The starting design is an antibody Fv, modelled with its VH and VL loops spread across one face of a bacterial thioesterase domain-containing protein. All structures and binding effects here are inferred by computation, not observed. Numbering runs sequentially along each chain.

Target: MTKLGWQPNHSFIVRMKTWFDQTDGLGILHHSHYVLLMERAQKTFFVEVMGKDTLDPAIAPDVYVVVRDLQLHYHSPIRPECEVDVILKVKKVRAAGLTVDFEFRSTDHSVLYARGSRTVCRLEGTSHQPCPWTEEFREKHEKLIG

Starting design: VH: DVQLQESGPSLVKPSQTLSLTCSVTGDSITNMFLSWIRKFPGNRLEYMGYVDIVGNTNYNPSLKSRISITRDTSKNQYYLDLNSVTTEDTATYYCANWQLKYWGQGTLVTVSA VL: DIVLTQSPATLSVTPGNSVSLSCRASQSIRYDLHWYQQKSHESPRLLIKYASDLESGIPSRFRGRGRGTRFRLSINSVETEDFGMYFCQQSKTENFTFGGGTKLEIK

Co-folded model of the target and the binder:
Amino acid sequence: MTKLGWQPNHSFIVRMKTWFDQTDGLGILHHSHYVLLMERAQKTFFVEVMGKDTLDPAIAPDVYVVVRDLQLHYHSPIRPECEVDVILKVKKVRAAGLTVDFEFRSTDHSVLYARGSRTVCRLEGTSHQPCPWTEEFREKHEKLIG
Amino acid sequence: DVQLQESGPSLVKPSQTLSLTCSVTGDSITNMFLSWIRKFPGNRLEYMGYVDIVGNTNYNPSLKSRISITRDTSKNQYYLDLNSVTTEDTATYYCANWQLKYWGQGTLVTVSA
Amino acid sequence: DIVLTQSPATLSVTPGNSVSLSCRASQSIRYDLHWYQQKSHESPRLLIKYASDLESGIPSRFRGRGRGTRFRLSINSVETEDFGMYFCQQSKTENFTFGGGTKLEIK
């Protein structure tokens, strides 16, 4: 997994390798594996935006989240083994929610494999109830809406 | 850590092509957008353009008829060519990543007869 | 092109005092404004990204604020190593532009 970093219009790119053990019986990337790629890419994005290389909620309180919504639209199959560019863009920041748009593309960007979105909600660690993002999180992500 | 280093001639004659090399260490140039910037006498900075991770370019419109940014991924280098230079192209030239976080040391290029 | 106008052109200060530098954009650039320091014979150094986000390794005495067309860089309790040039830069468009700079010098 390679962080390619920021692009025009506040897009962020993570390049990931796909492997044969991730395929279905037709030799194409299993539709459920896209969700794992989204999660890994968004983790990399969080570390980049917040500058905190930790998943400890005591140090980085905004890491304690659950997925509320997930959408994927498949356009062209991915045929492992190959590299895929996962392109993220912040769509919406709500008080306790963050929606990120995703694209999956070939490394030359000529093929669109899939599009999607992922919405997470921050939870309070003791009560497990939704709670507002820290001010730092909200300010840093709102600047990236485009 | 990513490091960038400019190299090339310090003196170029008018009407010639100014050619500079940026050598990159610490990461592959296929993993980043790469830029050229210049600083004129009098402290004016001008963004010249970039090359993206797939080799496509975007140039400052004021330069687009004269500028070419290219790269050699096997050498991990990228290049600036500025054609038909005049004394007004005398500047310190910098290579940098697209976010302008990592900069080379800069190289002064003087254009004179 | 988006024009960035920095003021003042020169700012003289005694170390220990605080200063504020201004950058005005010719049109709204939202938060896409970044601040750089450049000392003599050095490359520009990124200080603040996206109007107010302090770059890693930059002392907390540097603070950025603003949005839209009006931006400021503040240096609280100026130190001797802070003297040099300061530039703002916009990334709202792919044709990045820079301000004309503010020279911070010892009084």

Antibody residues carry a VH or VL label, and unlabelled residues belong to the target. VH covers the N-terminal stretch from T2 to P8 and reaches the loop residue D108. VL meets P8, H10 and the C-terminal end, where K143 forms a salt bridge with VL D53 and a hydrogen bond with VL S52. Each trial modifies the current lead, initially this design.

Trial 1 combines VH F33I+I53Y with VL Y50R. VH F33 lies against Q7 and P8, while VH I53 brushes L4, I13, R15, D85 and H109. VL Y50 contacts H10 and L144 and makes a backbone hydrogen bond with K143. Introducing these substitutions is predicted to lower binding. The variant cannot be placed reliably. Arginine near K143 may be repelled, but any of the three could be responsible.

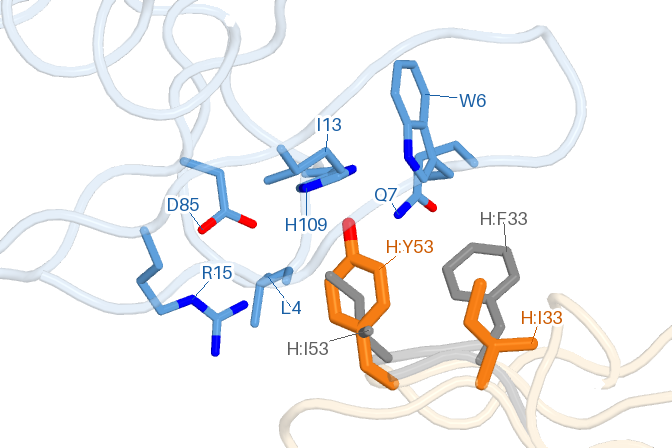
VH I53Y and F33I near target Q7, R15 and H109, with old side chains gray, new ones orange and target residues blue. The close-ups each come from a single predicted structure, whose polar contacts are dashed; some don't hold up in repeat predictions, and the text doesn't count them.

Trial 2 makes VL D32N in CDR-L1, where the aspartate hydrogen-bonds to H10. In its presence, predicted binding appears greatly diminished, and no dependable pose emerges. Asparagine keeps the size but removes the charge, which suggests that the carboxylate matters in this design.

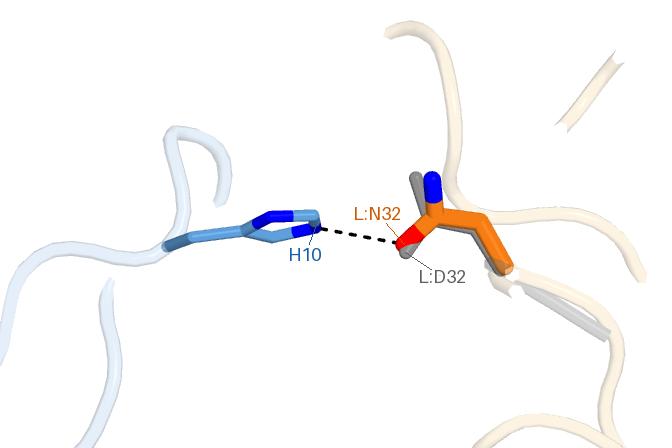
VL D32N beside target H10.

Trial 3 tests VH N58F, at a CDR-H2 position without lasting target contact. Benchmarked against the current lead, it ranks about equally for predicted binding. Phenylalanine finds no steady partner either, which probably explains the tolerance. It is not adopted here.

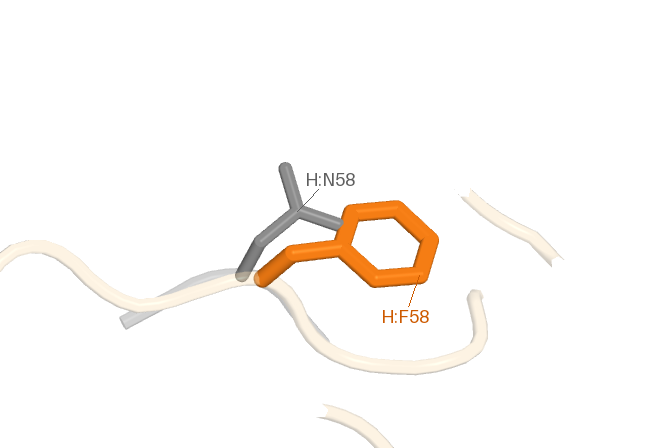
VH N58F, with no target residue close enough to draw.

Trial 4 joins VH T30I to VL R30Q+D53I. VH T30 grazes L4 and R15, VL R30 hydrogen-bonds to the I145 backbone, and VL D53 rests on K140 while pairing with K143. With these in place, computed binding falls sharply, and the pose becomes uncertain. Isoleucine cannot form the salt bridge, a plausible cost that this combination does not isolate.

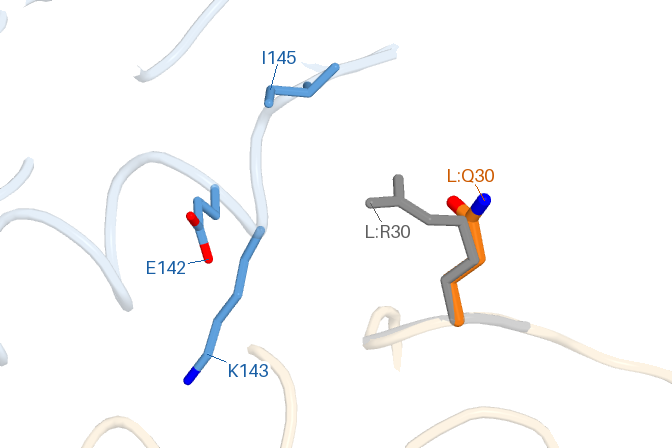
VL R30Q laid onto the earlier pose, near target E142, K143 and I145.

Trial 5 pairs VH W98T with VL Y31N+D53G. VH W98 in CDR-H3 covers W6, Q7 and P8, and both VL residues engage K143. Introducing the set is expected to lower binding greatly. No trustworthy complex results, perhaps because two rings and a charge disappear together.

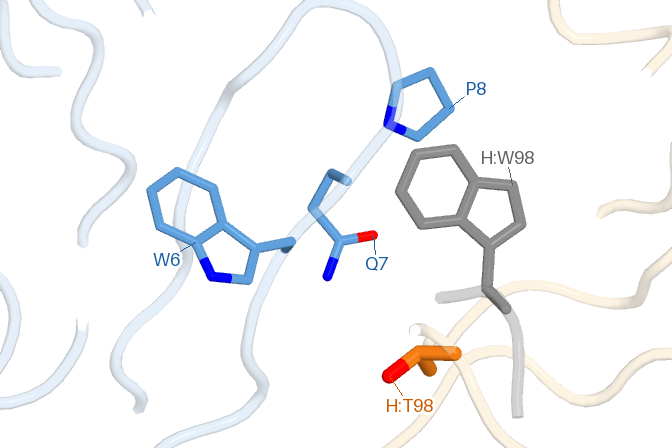
VH W98T laid onto the earlier pose, beside target W6, Q7 and P8.

Trial 6 is VH Y50I with VL Y31L+E94I. VH Y50 skims P8, VL E94 presses against it, and VL Y31 lies along K143. In this variant, modelled binding appears much diminished, with its position unresolved. Branched aliphatic groups may be poor replacements for flat rings beside proline and lysine, though the individual effects are unknown.

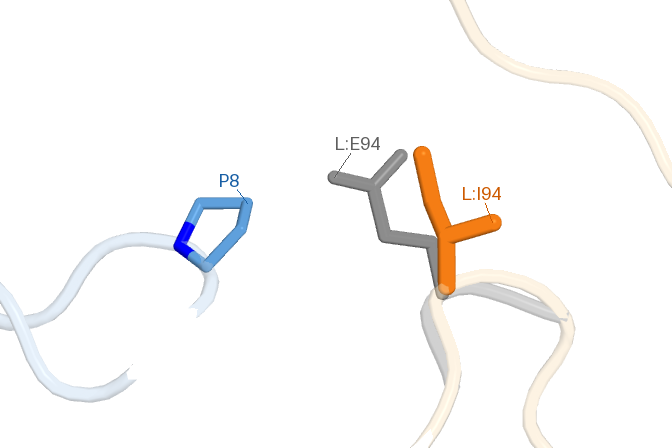
VL E94I laid onto the earlier pose, next to target P8.

Trial 7 brings together VH Q99S and VL D32E+Y50H. VH Q99 contacts W6, both VL residues meet H10, and VL Y50 also reaches K143 and L144. Against the current lead, the variant ranks far lower for predicted binding. Its contacts cannot be assigned reliably. Glutamate keeps the charge but adds length, while the other replacements offer less surface, so the fit may suffer in several places.

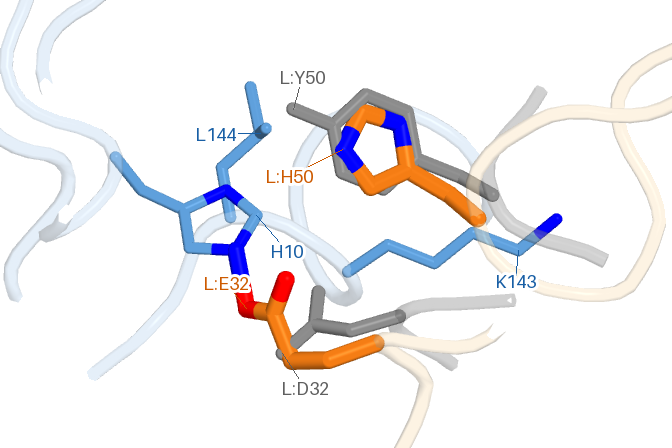
VL Y50H+D32E near target H10, K143 and L144.

Trial 8 changes only VL R30H, replacing the hydrogen-bond donor to the I145 backbone. With histidine in place, predicted binding falls and the placement is doubtful. Being shorter and mostly neutral, histidine probably reaches that backbone less readily than arginine.

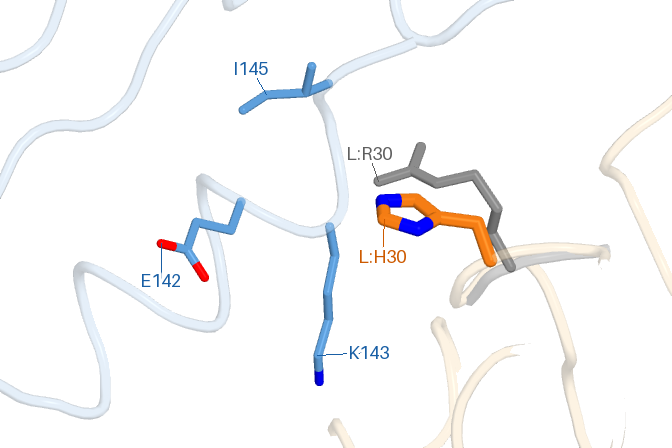
VL R30H near target E142, K143 and I145.

Trial 9 combines VH Y50L with VL Y31Q+D32S, whose original residues touch P8 (lightly), K143 and H10 respectively. Introducing them is predicted to lower binding substantially. No convincing pose is found. Losing the carboxylate fits the lesson of VL D32N, but the two lost rings could also contribute.

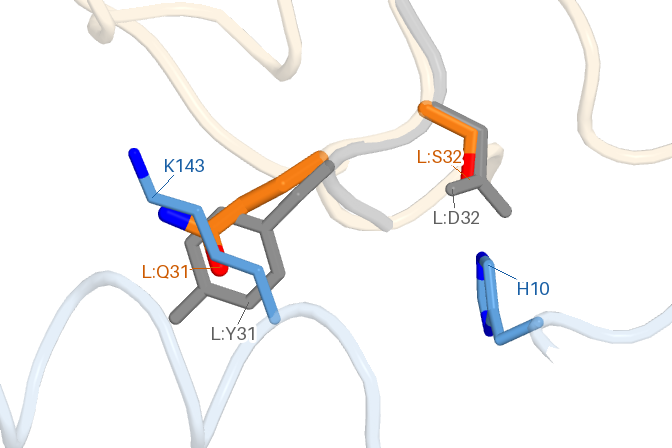
VL Y31Q+D32S laid onto the earlier pose, near target H10 and K143.

Trial 10 joins VH V54M to VL D32N+Y50F. VH V54 sits against D108, and the VL pair spans H10, K143 and L144. In their presence, computed binding appears strongly diminished, without a settled orientation. VL D32N is very costly by itself, so this says little about its companions.

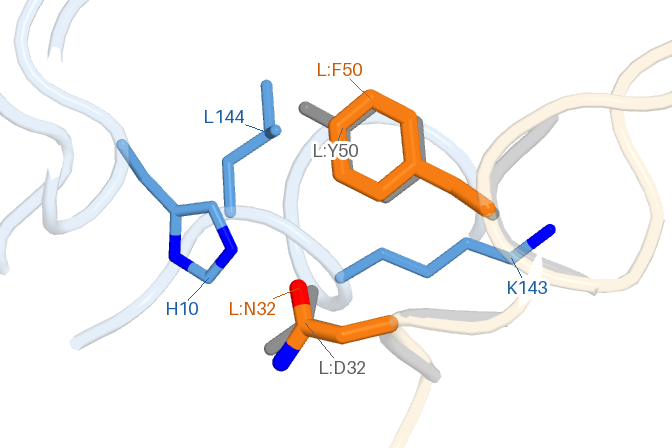
VL Y50F+D32N laid onto the earlier pose, near target H10, K143 and L144.

Trial 11 tests VH N31R with VL R30F+Y50R. VH N31 contacts T2 and L4, VL R30 holds the I145 backbone, and VL Y50 meets H10, K143 and L144. Benchmarked against the current lead, it ranks far lower for modelled binding. The structure is too uncertain to read. Possible causes include the lost hydrogen-bond donor and the new positive charge near K143.

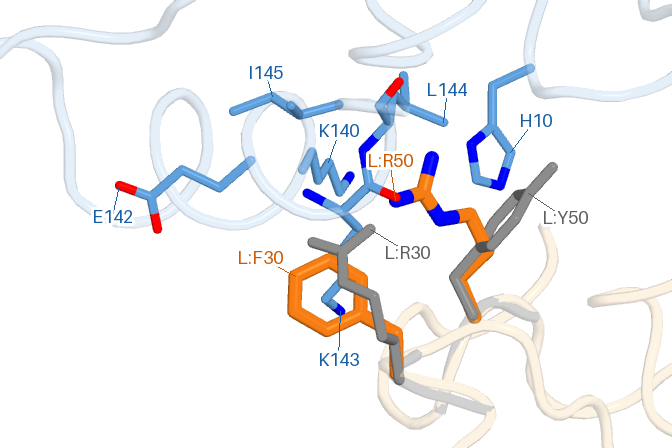
VL Y50R+R30F laid onto the earlier pose, near target H10, K143, L144 and I145.

Trial 12 makes VH F33D in CDR-H1, replacing the ring against Q7 and P8. With aspartate in place, predicted binding falls steeply, and no reliable arrangement remains. Burying a charge beside proline, without a compensating partner, is the likely penalty.

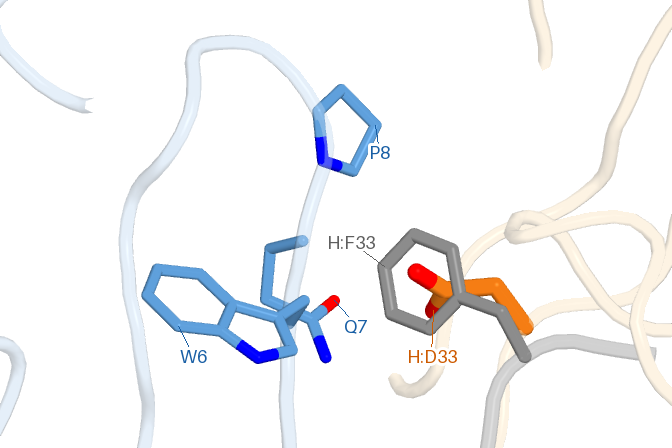
VH F33D beside target W6, Q7 and P8.

Trial 13 is VH V54L+N58F+W98Y. VH V54 touches D108, VH N58 has no steady partner, and VH W98 spans W6 to P8. Introducing these substitutions is predicted to raise binding, and the variant becomes the current lead. VH L54 now reaches H109 as well as D108, VH Y98 rests on P8, and VH F58 still lacks stable contact. A longer aliphatic side chain and a smaller ring may each fit better, but this trial cannot divide the credit.

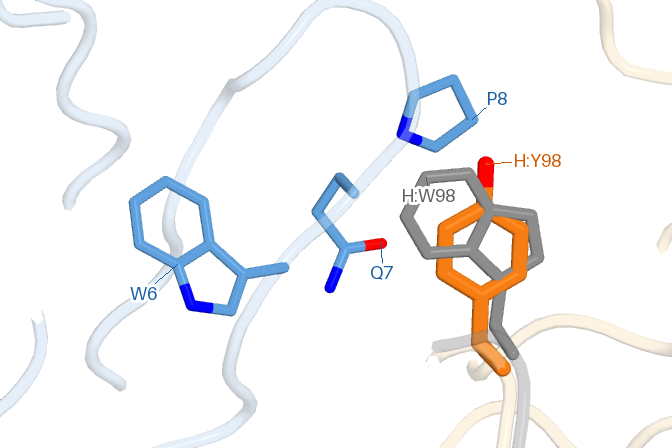
VH W98Y beside target W6, Q7 and P8.

Trial 14 adds VH N56K, at a CDR-H2 position with no persistent target contact. In its presence, computed binding appears enhanced, so it joins the current lead. Lysine makes no persistent contact either, leaving the gain unexplained.

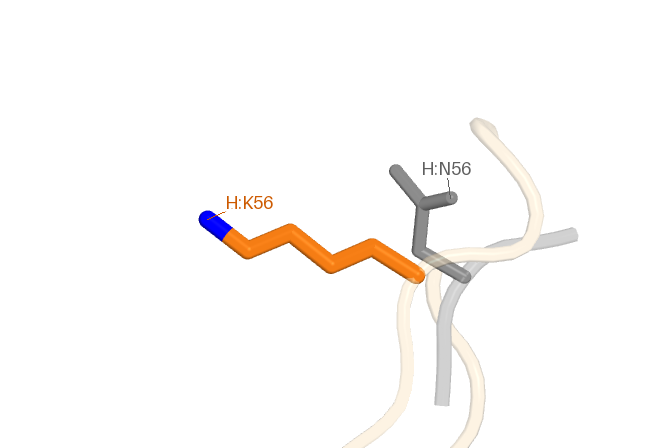
VH N56K, with no target residue near enough to show.

Trial 15 restores tryptophan with VH Y98W. In the current lead, the tyrosine touches W6, Q7 and P8. Against that lead, the variant ranks lower for predicted binding, so tyrosine stays. Tryptophan touches the same residues, and the contacts alone do not explain the difference. Its larger ring system may fit less comfortably.

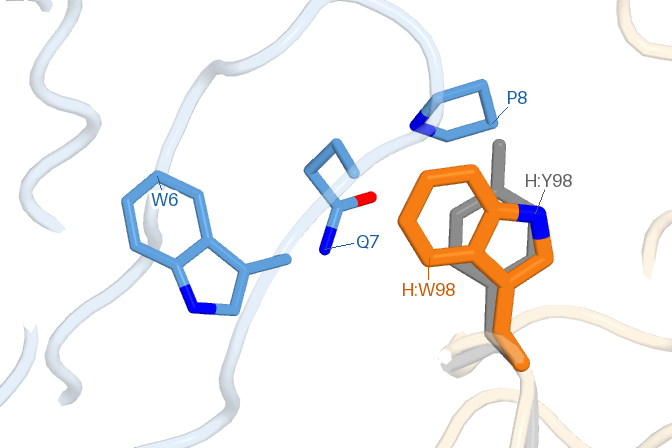
VH Y98W beside target W6, Q7 and P8.

Trial 16 tries VH F33V, again replacing the ring against Q7 and P8. With valine in place, predicted binding rises, and the substitution is carried forward. Valine only grazes W6, Q7 and P8, but VH Y50 now settles against P8. A small nonpolar residue may let neighbors close in without the charge penalty of aspartate. Isoleucine was tried here only alongside other changes, so it offers no clean comparison. The hydrogen bond from VL D32 to H10 disappears, suggesting that it is dispensable in this arrangement.

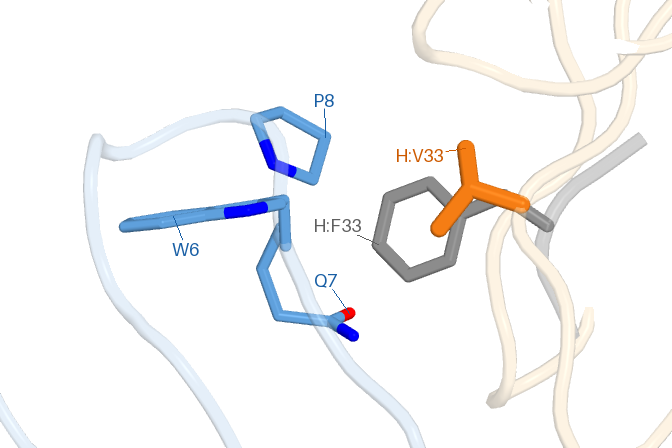
VH F33V beside target W6, Q7 and P8.

Trial 17 makes VH Y98F, removing the hydroxyl from a ring that now contacts Q7 and P8. Introducing it is expected to leave binding about level, and the current lead keeps tyrosine. Phenylalanine retains the same contacts, so the ring probably matters more than the hydroxyl.

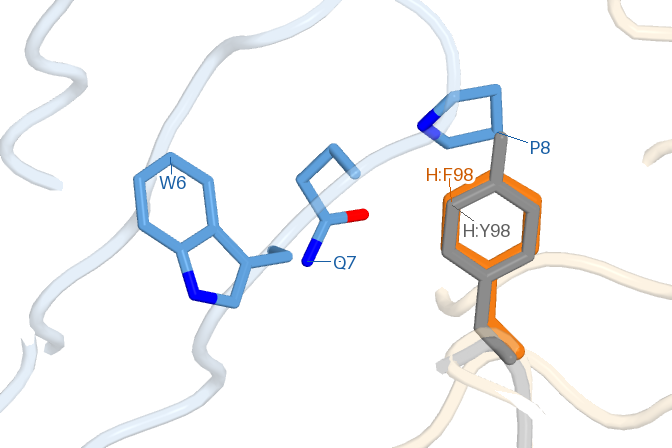
VH Y98F beside target W6, Q7 and P8.

The best design overall comes from trial 16 and carries VH F33V+V54L+N56K+N58F+W98Y, with VL unchanged. Its predicted binding is far better than that of the start, and its interface is modelled with confidence.

Final design: VH: DVQLQESGPSLVKPSQTLSLTCSVTGDSITNMVLSWIRKFPGNRLEYMGYVDILGKTFYNPSLKSRISITRDTSKNQYYLDLNSVTTEDTATYYCANYQLKYWGQGTLVTVSA VL: DIVLTQSPATLSVTPGNSVSLSCRASQSIRYDLHWYQQKSHESPRLLIKYASDLESGIPSRFRGRGRGTRFRLSINSVETEDFGMYFCQQSKTENFTFGGGTKLEIK

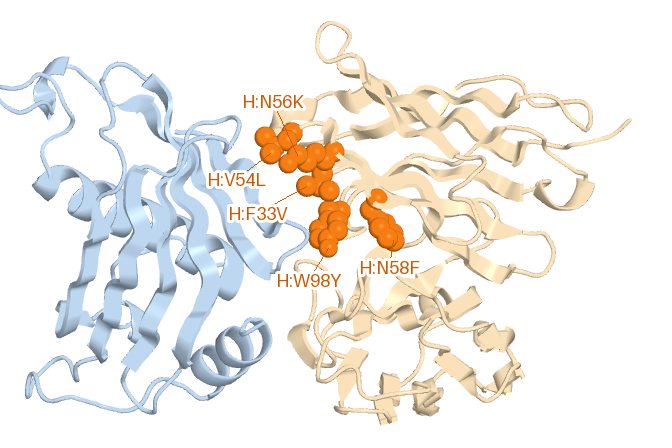
The whole final complex, with the target pale blue, the binder pale orange and side chains that differ from the start as orange spheres.

Around the target's W6, Q7 and P8, the predictions favor a single aromatic ring at VH 98 and a small nonpolar residue at VH 33. VH Y50, I53 and Q99 complete this patch, and VH N31 covers L4. Leucine at VH 54 reaches D108 and H109, although its benefit is not isolated. Lysine is favored at VH 56 for reasons the contacts do not reveal.

At the C-terminal end, the predictions favor keeping the original VL chemistry: the rings of VL Y31 and Y50 against K143, a hydroxyl at VL 52, an acid at VL 53, and arginine at VL 30 for the I145 backbone. Apart from VL 30, this rests on modelled contacts and combined substitutions. The predictions argue against aspartate at VH 33, tryptophan at VH 98, histidine at VL 30 and, at least in the starting design, asparagine at VL 32.